Side-chain substitutions in a minibinder against HptB

The target is the histidine phosphotransfer protein HptB from Marinagarivorans.

Target sequence: MESVNLGVLAELKELLAEGFEVLVERFILDGQARIDKMQEALSAGSAEVLYAEAHGLKGSSRNVGANLLADYCGQLEAMGHAQNLAGAEPIFSAVVKEFSAVCQALQDFSVA

Starting sequence of the 65-residue minibinder: MSEAERAIKRRIKNFDPNGDFSYILYYLARKEIKKRGMKGELIEEFLELFKIVEEAHKKKLAAAQ

The two are predicted to dock like this:
Amino acid sequence: MESVNLGVLAELKELLAEGFEVLVERFILDGQARIDKMQEALSAGSAEVLYAEAHGLKGSSRNVGANLLADYCGQLEAMGHAQNLAGAEPIFSAVVKEFSAVCQALQDFSVA
Amino acid sequence: MSEAERAIKRRIKNFDPNGDFSYILYYLARKEIKKRGMKGELIEEFLELFKIVEEAHKKKLAAAQ
């Protein structure tokens, strides 16, 4: 299964023209910052921060067609909302790995 | 329907007013809509949603400072 829906990316590139590369760059920078804050939240046991940052990455992931990443973020979001972080570490690891795959797919799409 | 119009329709269908990324995406899309002179009912609906996203973004900036 693709990490990113290529049809969604094609539609976005047609709509945004030169702005598409700006969007990709902002997604990567914003996403990494949110992942860093999620790591901090897990280390501190802060469910509120985890909820907020997972929610943000879920939204941006869906906007670029990264549905698997959005699903992982949704799981962390739900755990943060419930203030129950038991089992969050393997899901966070999946977010980190999938975010890397999404970024690679976005960059590969830009070259193709 | 053009690829650009499909992208606009997808944004309307999956509307979420509360993300900073939504603001950037909608801002860039509105810029192209204006540049190309895109018109029609779909465009008008999108521009109404942009107003909501823009307002949410402004409120977020005010609250964060």
């Amino acid at each position: 299964m693709e990490s990113v829906n290529l049809g969604v990316l094609a539609e976005l590139k047609e709509l945004l023209a030169e702005g598409f590369e700006v969007l990709v760059e902002r997604f990567i920078l914003d996403g990494q910052a949110r992942i860093d804050k999620m790591q901090e939240a897990l280390s501190a046991g802060s469910a509120e921060v985890l909820y907020a940052e997972a929610h943000g990455l879920k939204g941006s992931s869906r906007n670029v067609g990264a549905n698997l990443l959005a699903d992982y973020c949704g799981q962390l979001e739900a755990m943060g909302h419930a203030q129950n972080l038991a089992g969050a570490e393997p899901i966070f690891s999946a977010v980190v790995k999938e975010f890397s795959a999404v970024c690679q797919a976005l960059q590969d799409f830009s070259v193709a | 329907m053009s690829e650009a119009e499909r992208a606009i329709k997808r944004r309307i269908k999956n509307f979420d007013p509360n993300g900073d990324f939504s603001y950037i995406l909608y801002y860039l899309a509105r810029k192209e809509i204006k540049k190309r002179g895109m018109k029609g009912e779909l465009i008008e609906e999108f521009l109404e949603l942009f107003k909501i996203v823009e307002e949410a973004h402004k409120k977020k900036l005010a609250a964060a400072q």

Every structure and every effect on binding described here is a computed prediction, not a measurement.

The first mutant carries the binder substitutions A7E and R36Q, and is predicted to destabilize the complex greatly. In the starting design, A7 of helix 1 rests against target E11 and L15, while R36 of helix 2 hydrogen-bonds to the backbone of target E14 and L15. The mutant has no reliable bound structure. Glutamate may be repelled by target E11, and glutamine may be too short to reach the backbone. The starting sequence remains the working design.

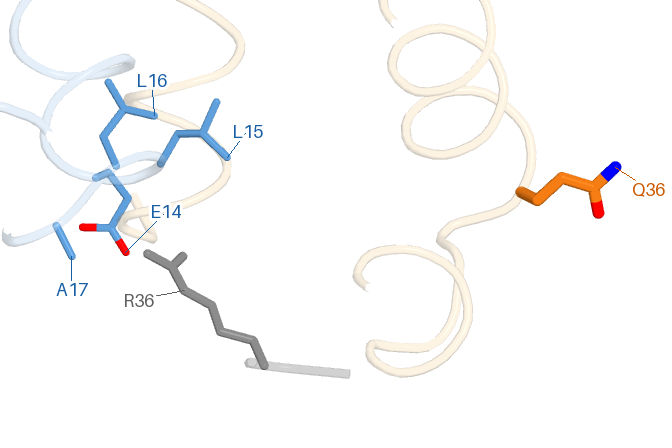
R36Q is overlaid on the earlier pose, with the old side chain gray, the new one orange and target E14 to A17 blue. Each close-up shows one of several predicted models, with close polar atoms joined by dashes; only those that persist from model to model count as bonds in the text.

A4Q with R36E is computed to be highly unfavorable. Binder A4, in helix 1, normally lies against target E14 and L15, but this mutant cannot be placed with confidence. Glutamate at position 36 cannot donate arginine's hydrogen bonds, a plausible cause, although A4Q may contribute.

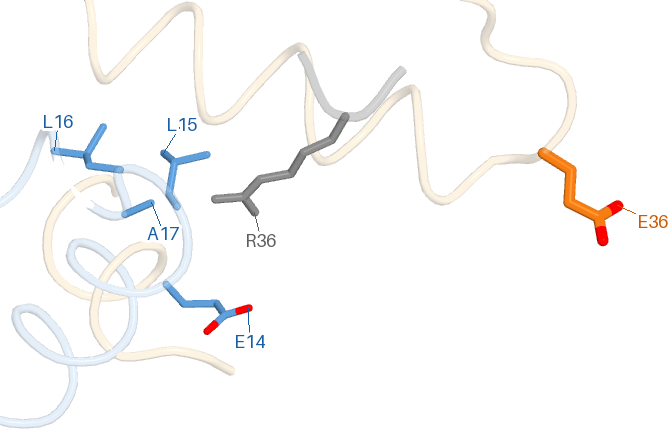
R36E is superimposed on the earlier pose beside target E14 and L15.

E3K with Y27K is predicted to stabilize the complex. Binder E3, in helix 1, touches target E11 and E14, bringing its negative charge close to that of E11. Lysine keeps both contacts and reverses the charge, which should suit this acidic patch. Position 27 in helix 2 makes no consistent target contact before or after, though its share of the gain cannot be separated. Both substitutions enter the working design.

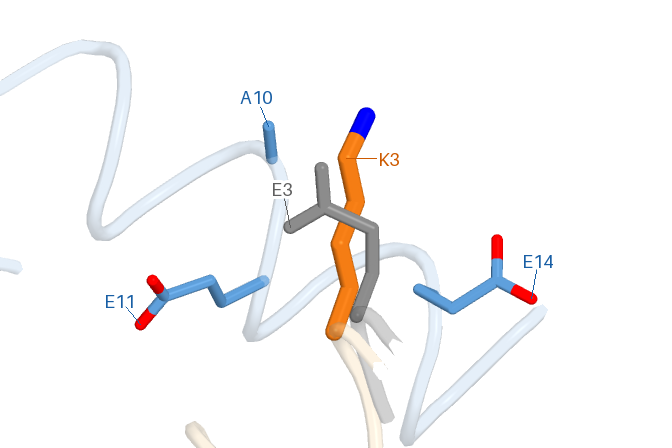
E3K is shown with target A10, E11 and E14.

R6Q with A29P is predicted to be severely damaging. In the working design, R6 of helix 1 forms a salt bridge with target E11, and A29 of helix 2 touches target L15. No dependable arrangement emerges for the mutant. Glutamine gives up the charge pair, while proline, which lacks a backbone amide hydrogen, probably distorts the helix.

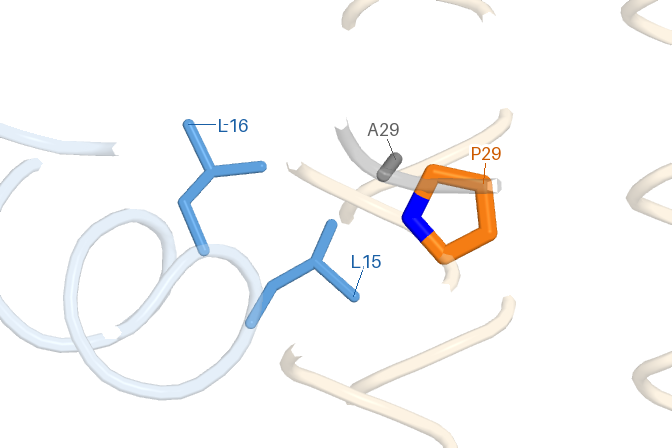
A29P is laid over the earlier pose near target L15 and L16.

Combining R6S and F21Y leaves the predicted stability about the same. Serine still touches target E11 but forms no salt bridge. Binder F21, in helix 2, nestles among target L23, F27, S60, N63 and V64, whereas tyrosine only grazes N63. Elsewhere, binder L25 trades target L16 for L12, binder R11 loses a hydrogen bond to target N63, and binder E32 loses contact with target L15. The contacts do not explain why these losses cost so little. Neither substitution is kept.

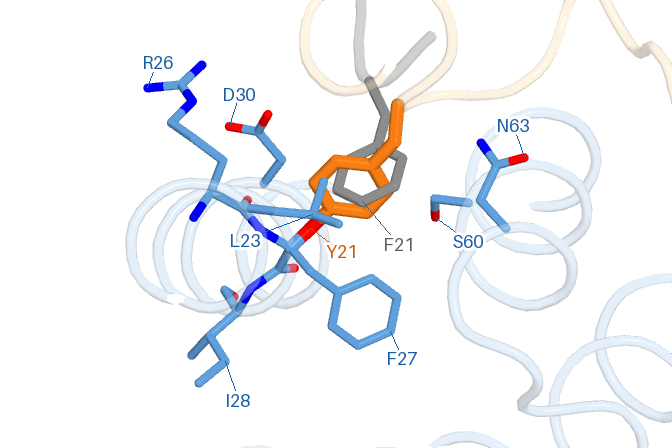
F21Y appears with target residues including L23, F27, S60 and N63.

The pair A4E and E32Q is predicted to be tolerated, with no clear gain. Binder E32, in helix 2, lies against target L15 and L16, near the like charge of target E18. Glutamine keeps the packing and hydrogen-bonds to E18. The new binder E4 retains alanine's contacts but puts a negative charge near target E14, while binder F21 and L25 lose touch with target V64 and L16, respectively. Gains and losses may cancel, and the working design is unchanged.

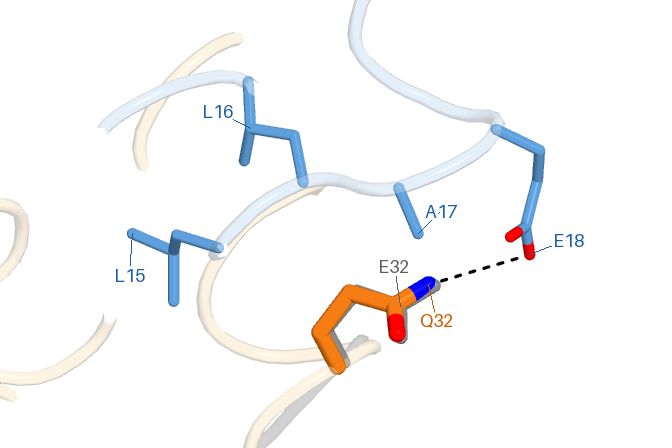
E32Q is shown beside target L15, L16, A17 and E18.

For L28K with E32R, the computed effect is strongly unfavorable. Binder L28, in helix 2, covers a nonpolar surface formed by target G19, V22 and L23. The mutant's position on the target is uncertain, but burying a lysine there would probably be costly. Arginine might seem a good partner for target E18, yet any such benefit is not evident in this pair.

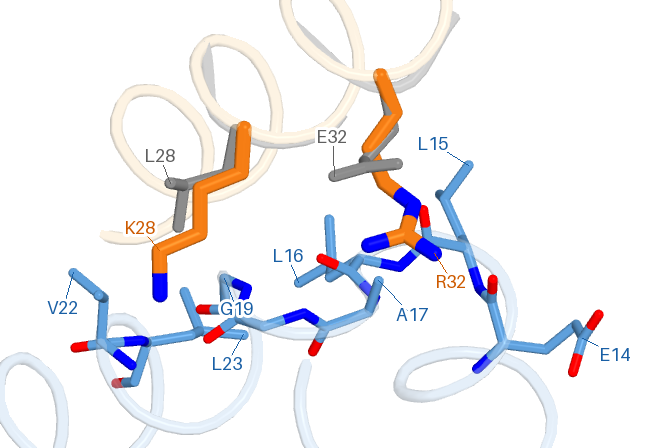
L28K and E32R are overlaid on the earlier pose near target L16, E18, G19, V22 and L23.

K3Y with L25Q is predicted to destabilize the complex substantially, and yields no trustworthy bound model. Binder L25, in helix 2, contacts target L16, L23 and N63, so a polar amide may be a poor replacement between those leucines. Tyrosine also removes the positive charge beside target E11 and E14. Either change could be responsible.

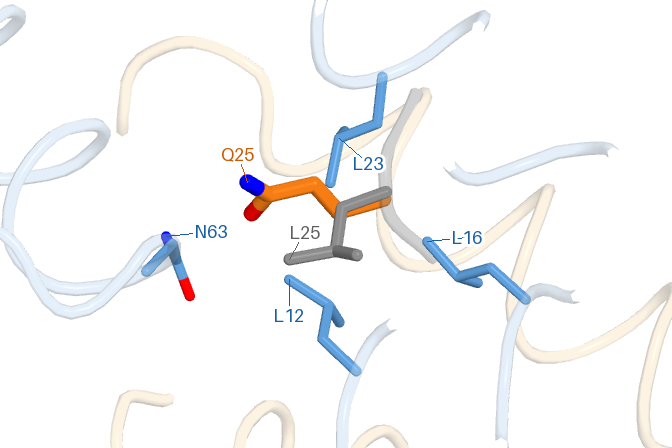
L25Q is placed on the earlier pose among target L12, L16, L23 and N63.

A mutant bearing E32R and K60I is computed to be very unfavorable, with no well-defined binding mode. Binder K60, in helix 3, has no lasting contact with the target, so suspicion falls on E32R. Arginine may fit poorly against target L15 and L16, despite the nearby acid. An indirect effect of K60I on the fold cannot be excluded.

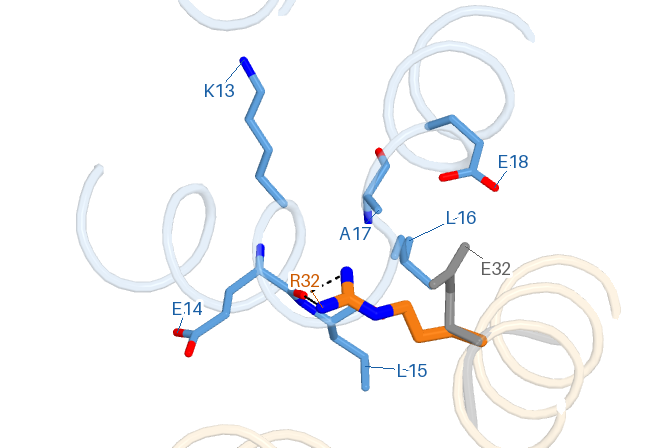
E32R is shown with target residues K13 to E18.

A29D with R36L is predicted to be highly damaging. The mutant cannot be positioned reliably, but the old contacts suggest two causes. Aspartate puts a charge where alanine met target L15, and leucine has no side-chain donor for the backbone of target E14 and L15.

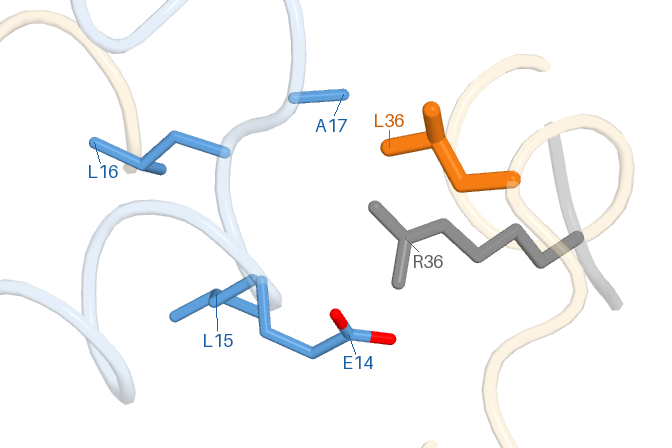
R36L is superimposed on the earlier pose next to target E14 to A17.

Together, A7V and L28I are predicted to destabilize the complex greatly, leaving its geometry unresolved. Both substitutions preserve nonpolar character but introduce a branch next to the backbone. Shape may therefore matter where binder A7 meets target E11 and L15, where binder L28 meets target G19, V22 and L23, or both. Such branched residues also tend to favor helices less.

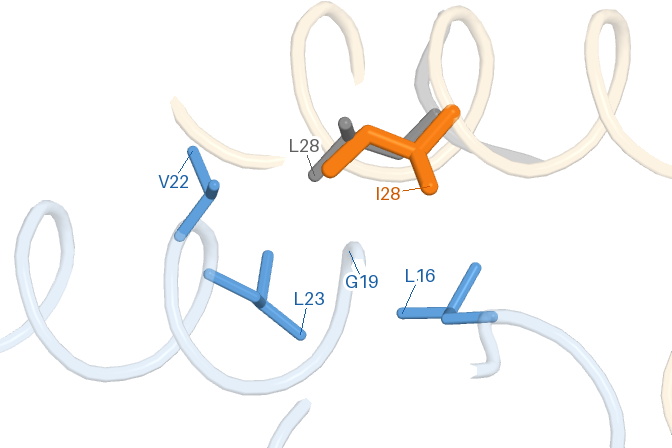
L28I appears with target L16, G19, V22 and L23.

The computed result for L25N with E32V is strongly unfavorable, and no convincing complex is found. Asparagine is more polar than the leucine that contacts target L16, L23 and N63. Valine removes the charge near target E18, but may be too short to reproduce glutamate's packing on target L15 and L16. The working design still carries only E3K and Y27K.

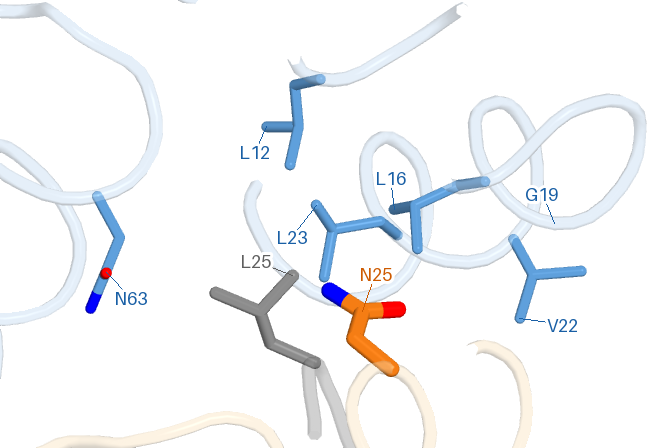
L25N is laid over the earlier pose near target L16, L23 and N63.

R11E with I24E is predicted to be advantageous. Binder R11, in helix 1, hydrogen-bonds to target N63, including its backbone, whereas the new glutamate only brushes target L12 and N63. In helix 2, binder E24 keeps isoleucine's contact with target R26, and binder L25 loses its contact with target L16. An acid beside the target's arginine may help, although no salt bridge is seen and the contacts alone do not account for the gain. Both substitutions are carried forward.

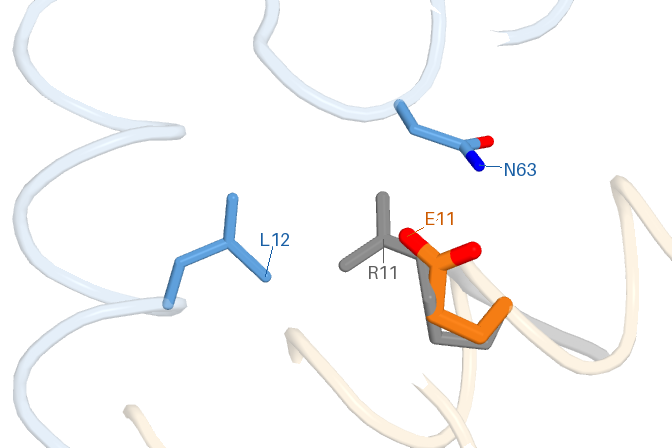
The binder substitution R11E is shown with target L12 and N63.

R6D with E32K is computed to be very unfavorable, and the binder's placement becomes uncertain. Aspartate replaces the salt-bridge partner of target E11 with a like charge. Lysine replaces binder E32, which in this working design rests against target L16. Repulsion at the first site and disturbed packing at the second are both plausible.

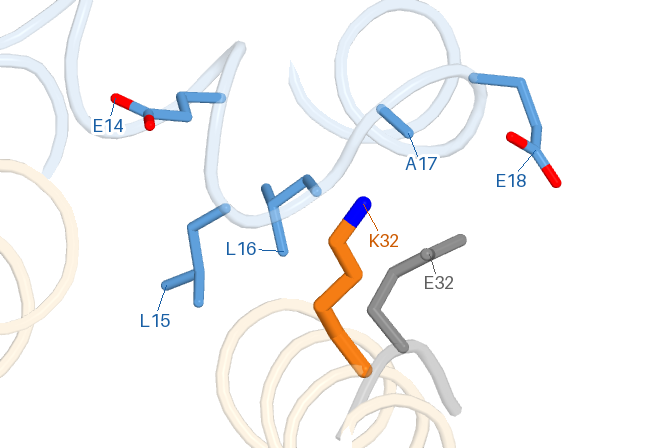
E32K appears beside target residues E14 to E18.

Pairing E32K with K35R is predicted to be severely damaging. Again there is no credible bound structure. K35R conserves the charge at a helix 2 position with no persistent target contact, so E32K is the likelier cause. This agrees with the arginine mutants: a nearby target acid does not guarantee that a basic side chain will fit.

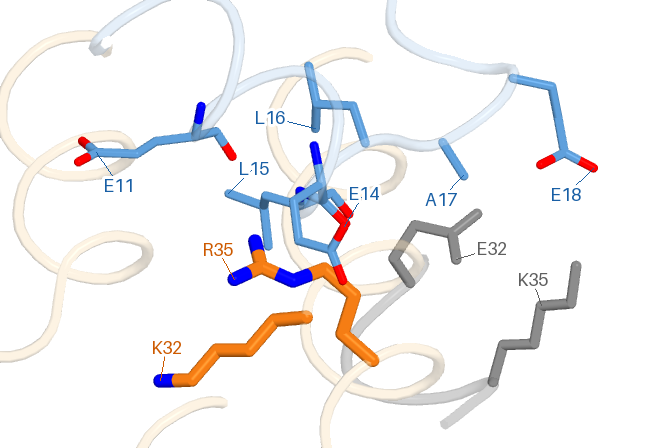
E32K and K35R are overlaid on the earlier pose near target E11 and E14 to E18.

E24Y with E32Y is predicted to destabilize the complex sharply. The two binder glutamates lie against target R26 and L16, respectively, and the contacts of their replacements cannot be assigned with confidence. The rings may be too bulky, and position 24 also loses any attraction to the target's arginine.

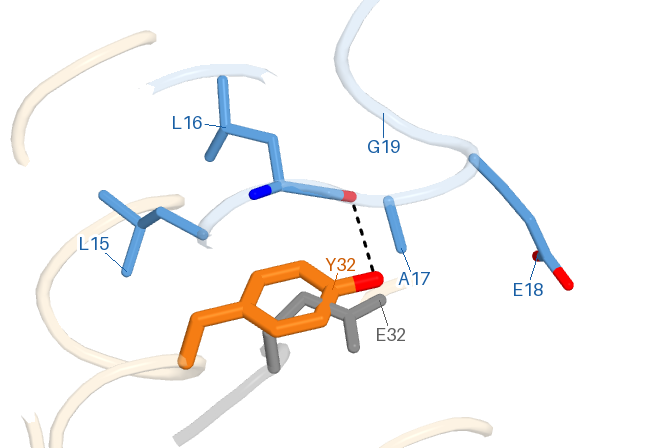
E32Y is shown with target residues L15 to G19.

The binder substitutions E11M and K13E are computed to be favorable. Methionine makes only glancing contact with target L15 and N63, much as glutamate did with L12 and N63. Position 13, also in helix 1, has no regular target contact in either form. Binder A4 loses its contact with target E14, and binder D20 comes near the like charge of target D30. These changes do not explain the improvement, which may arise indirectly within the binder. Both substitutions join the working design.

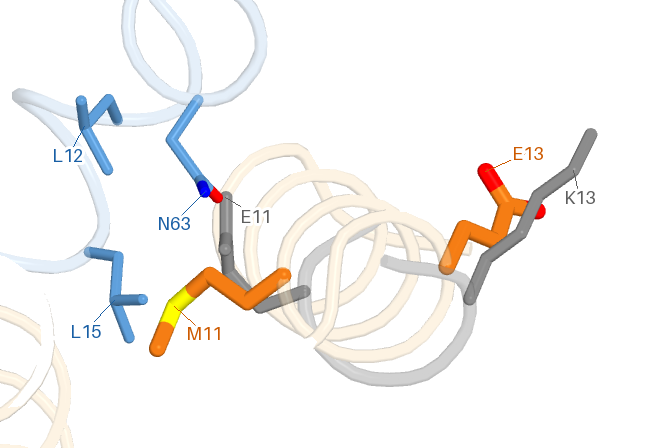
E11M and K13E appear with target L12, L15 and N63.

I8Y with L25I is predicted to be highly damaging. Tyrosine at position 8 in helix 1 preserves the contact with target L15. Isoleucine at position 25 keeps target L23 but no longer reaches N63, and binder L28 loses target G19. Helix 2 may be seated less well, through either the altered branching or the larger ring on helix 1.

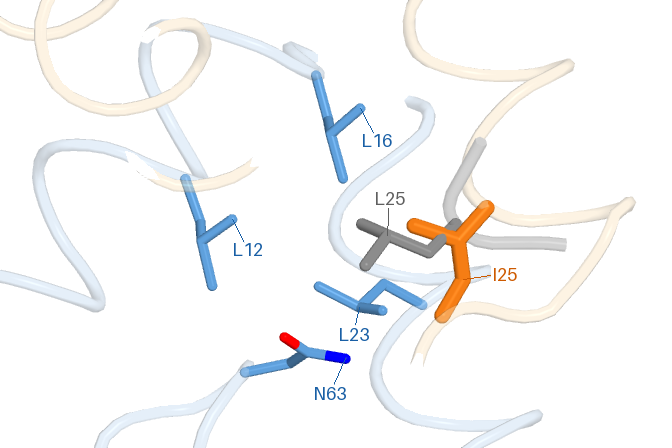
L25I is shown among target L12, L16, L23 and N63.

For R10Y with D16L, the prediction is a large destabilization, with no reliable bound arrangement. Binder R10, in helix 1, lies against target V8 and forms a salt bridge with target E11, which tyrosine cannot reproduce. Binder D16 sits in a loop and only skims target H55 and G56. Losing the salt bridge is a plausible cause, though leucine could also disturb the loop. Neither substitution is retained.

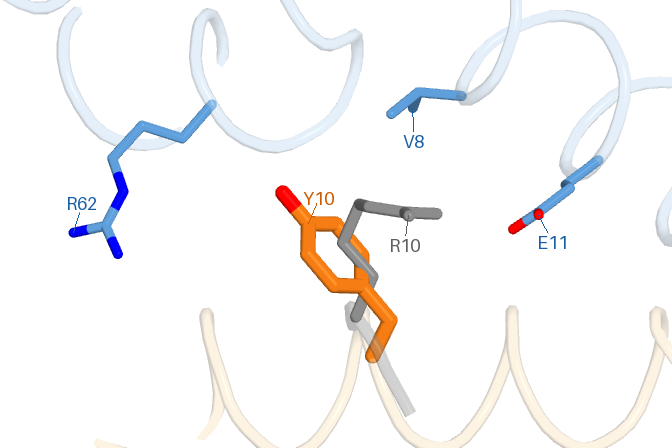
R10Y is superimposed on the earlier pose with target V8, E11 and R62.

The best design overall combines E3K, R11M, K13E, I24E and Y27K. It is predicted to form a much more stable complex than the starting design, and its interface is modelled with confidence.

Final sequence: MSKAERAIKRMIENFDPNGDFSYELYKLARKEIKKRGMKGELIEEFLELFKIVEEAHKKKLAAAQ

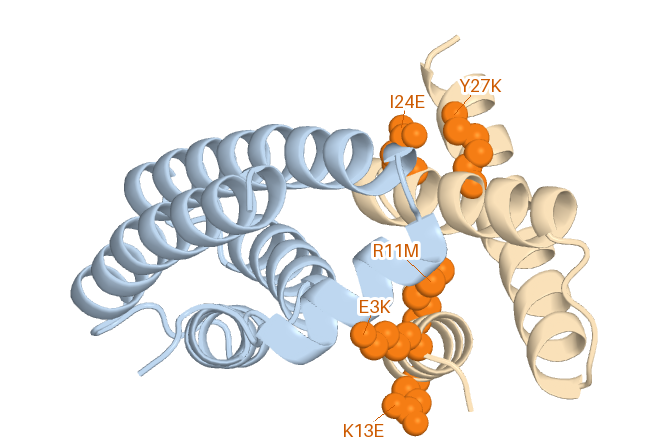
The whole final complex has the target in pale blue, the binder in pale orange and the side chains that differ from the start as orange spheres.

The predictions favor a binder whose first helix presents positive charge to the acidic patch at target E11 and E14. Binder K3 touches both residues, and R6 and R10 form salt bridges with target E11, although the R6 bridge is dispensable in one mutant. Around target L15, the preferred design keeps alanines at binder positions 4, 7 and 29 and isoleucine at 8. Position 4 also accepts glutamate when paired with E32Q.

On helix 2, the predictions favor leucines at 25 and 28 against the surface around target L23, glutamate at 24 beside target R26, glutamate or glutamine at 32 against target L15 and L16, and arginine at 36 to reach the backbone of target E14 and L15. Binder F21 makes broad contact, though tyrosine is tolerated alongside R6S. The changes to avoid are polar residues or isoleucine at 25 and 28, basic residues at 32, proline or aspartate at 29, and the loss of R10 or R36. Larger residues at 7, and valine or tyrosine at 32, also occur only in mutants computed to be unfavorable. Because every mutant carries two substitutions, each of these single-position preferences remains an inference.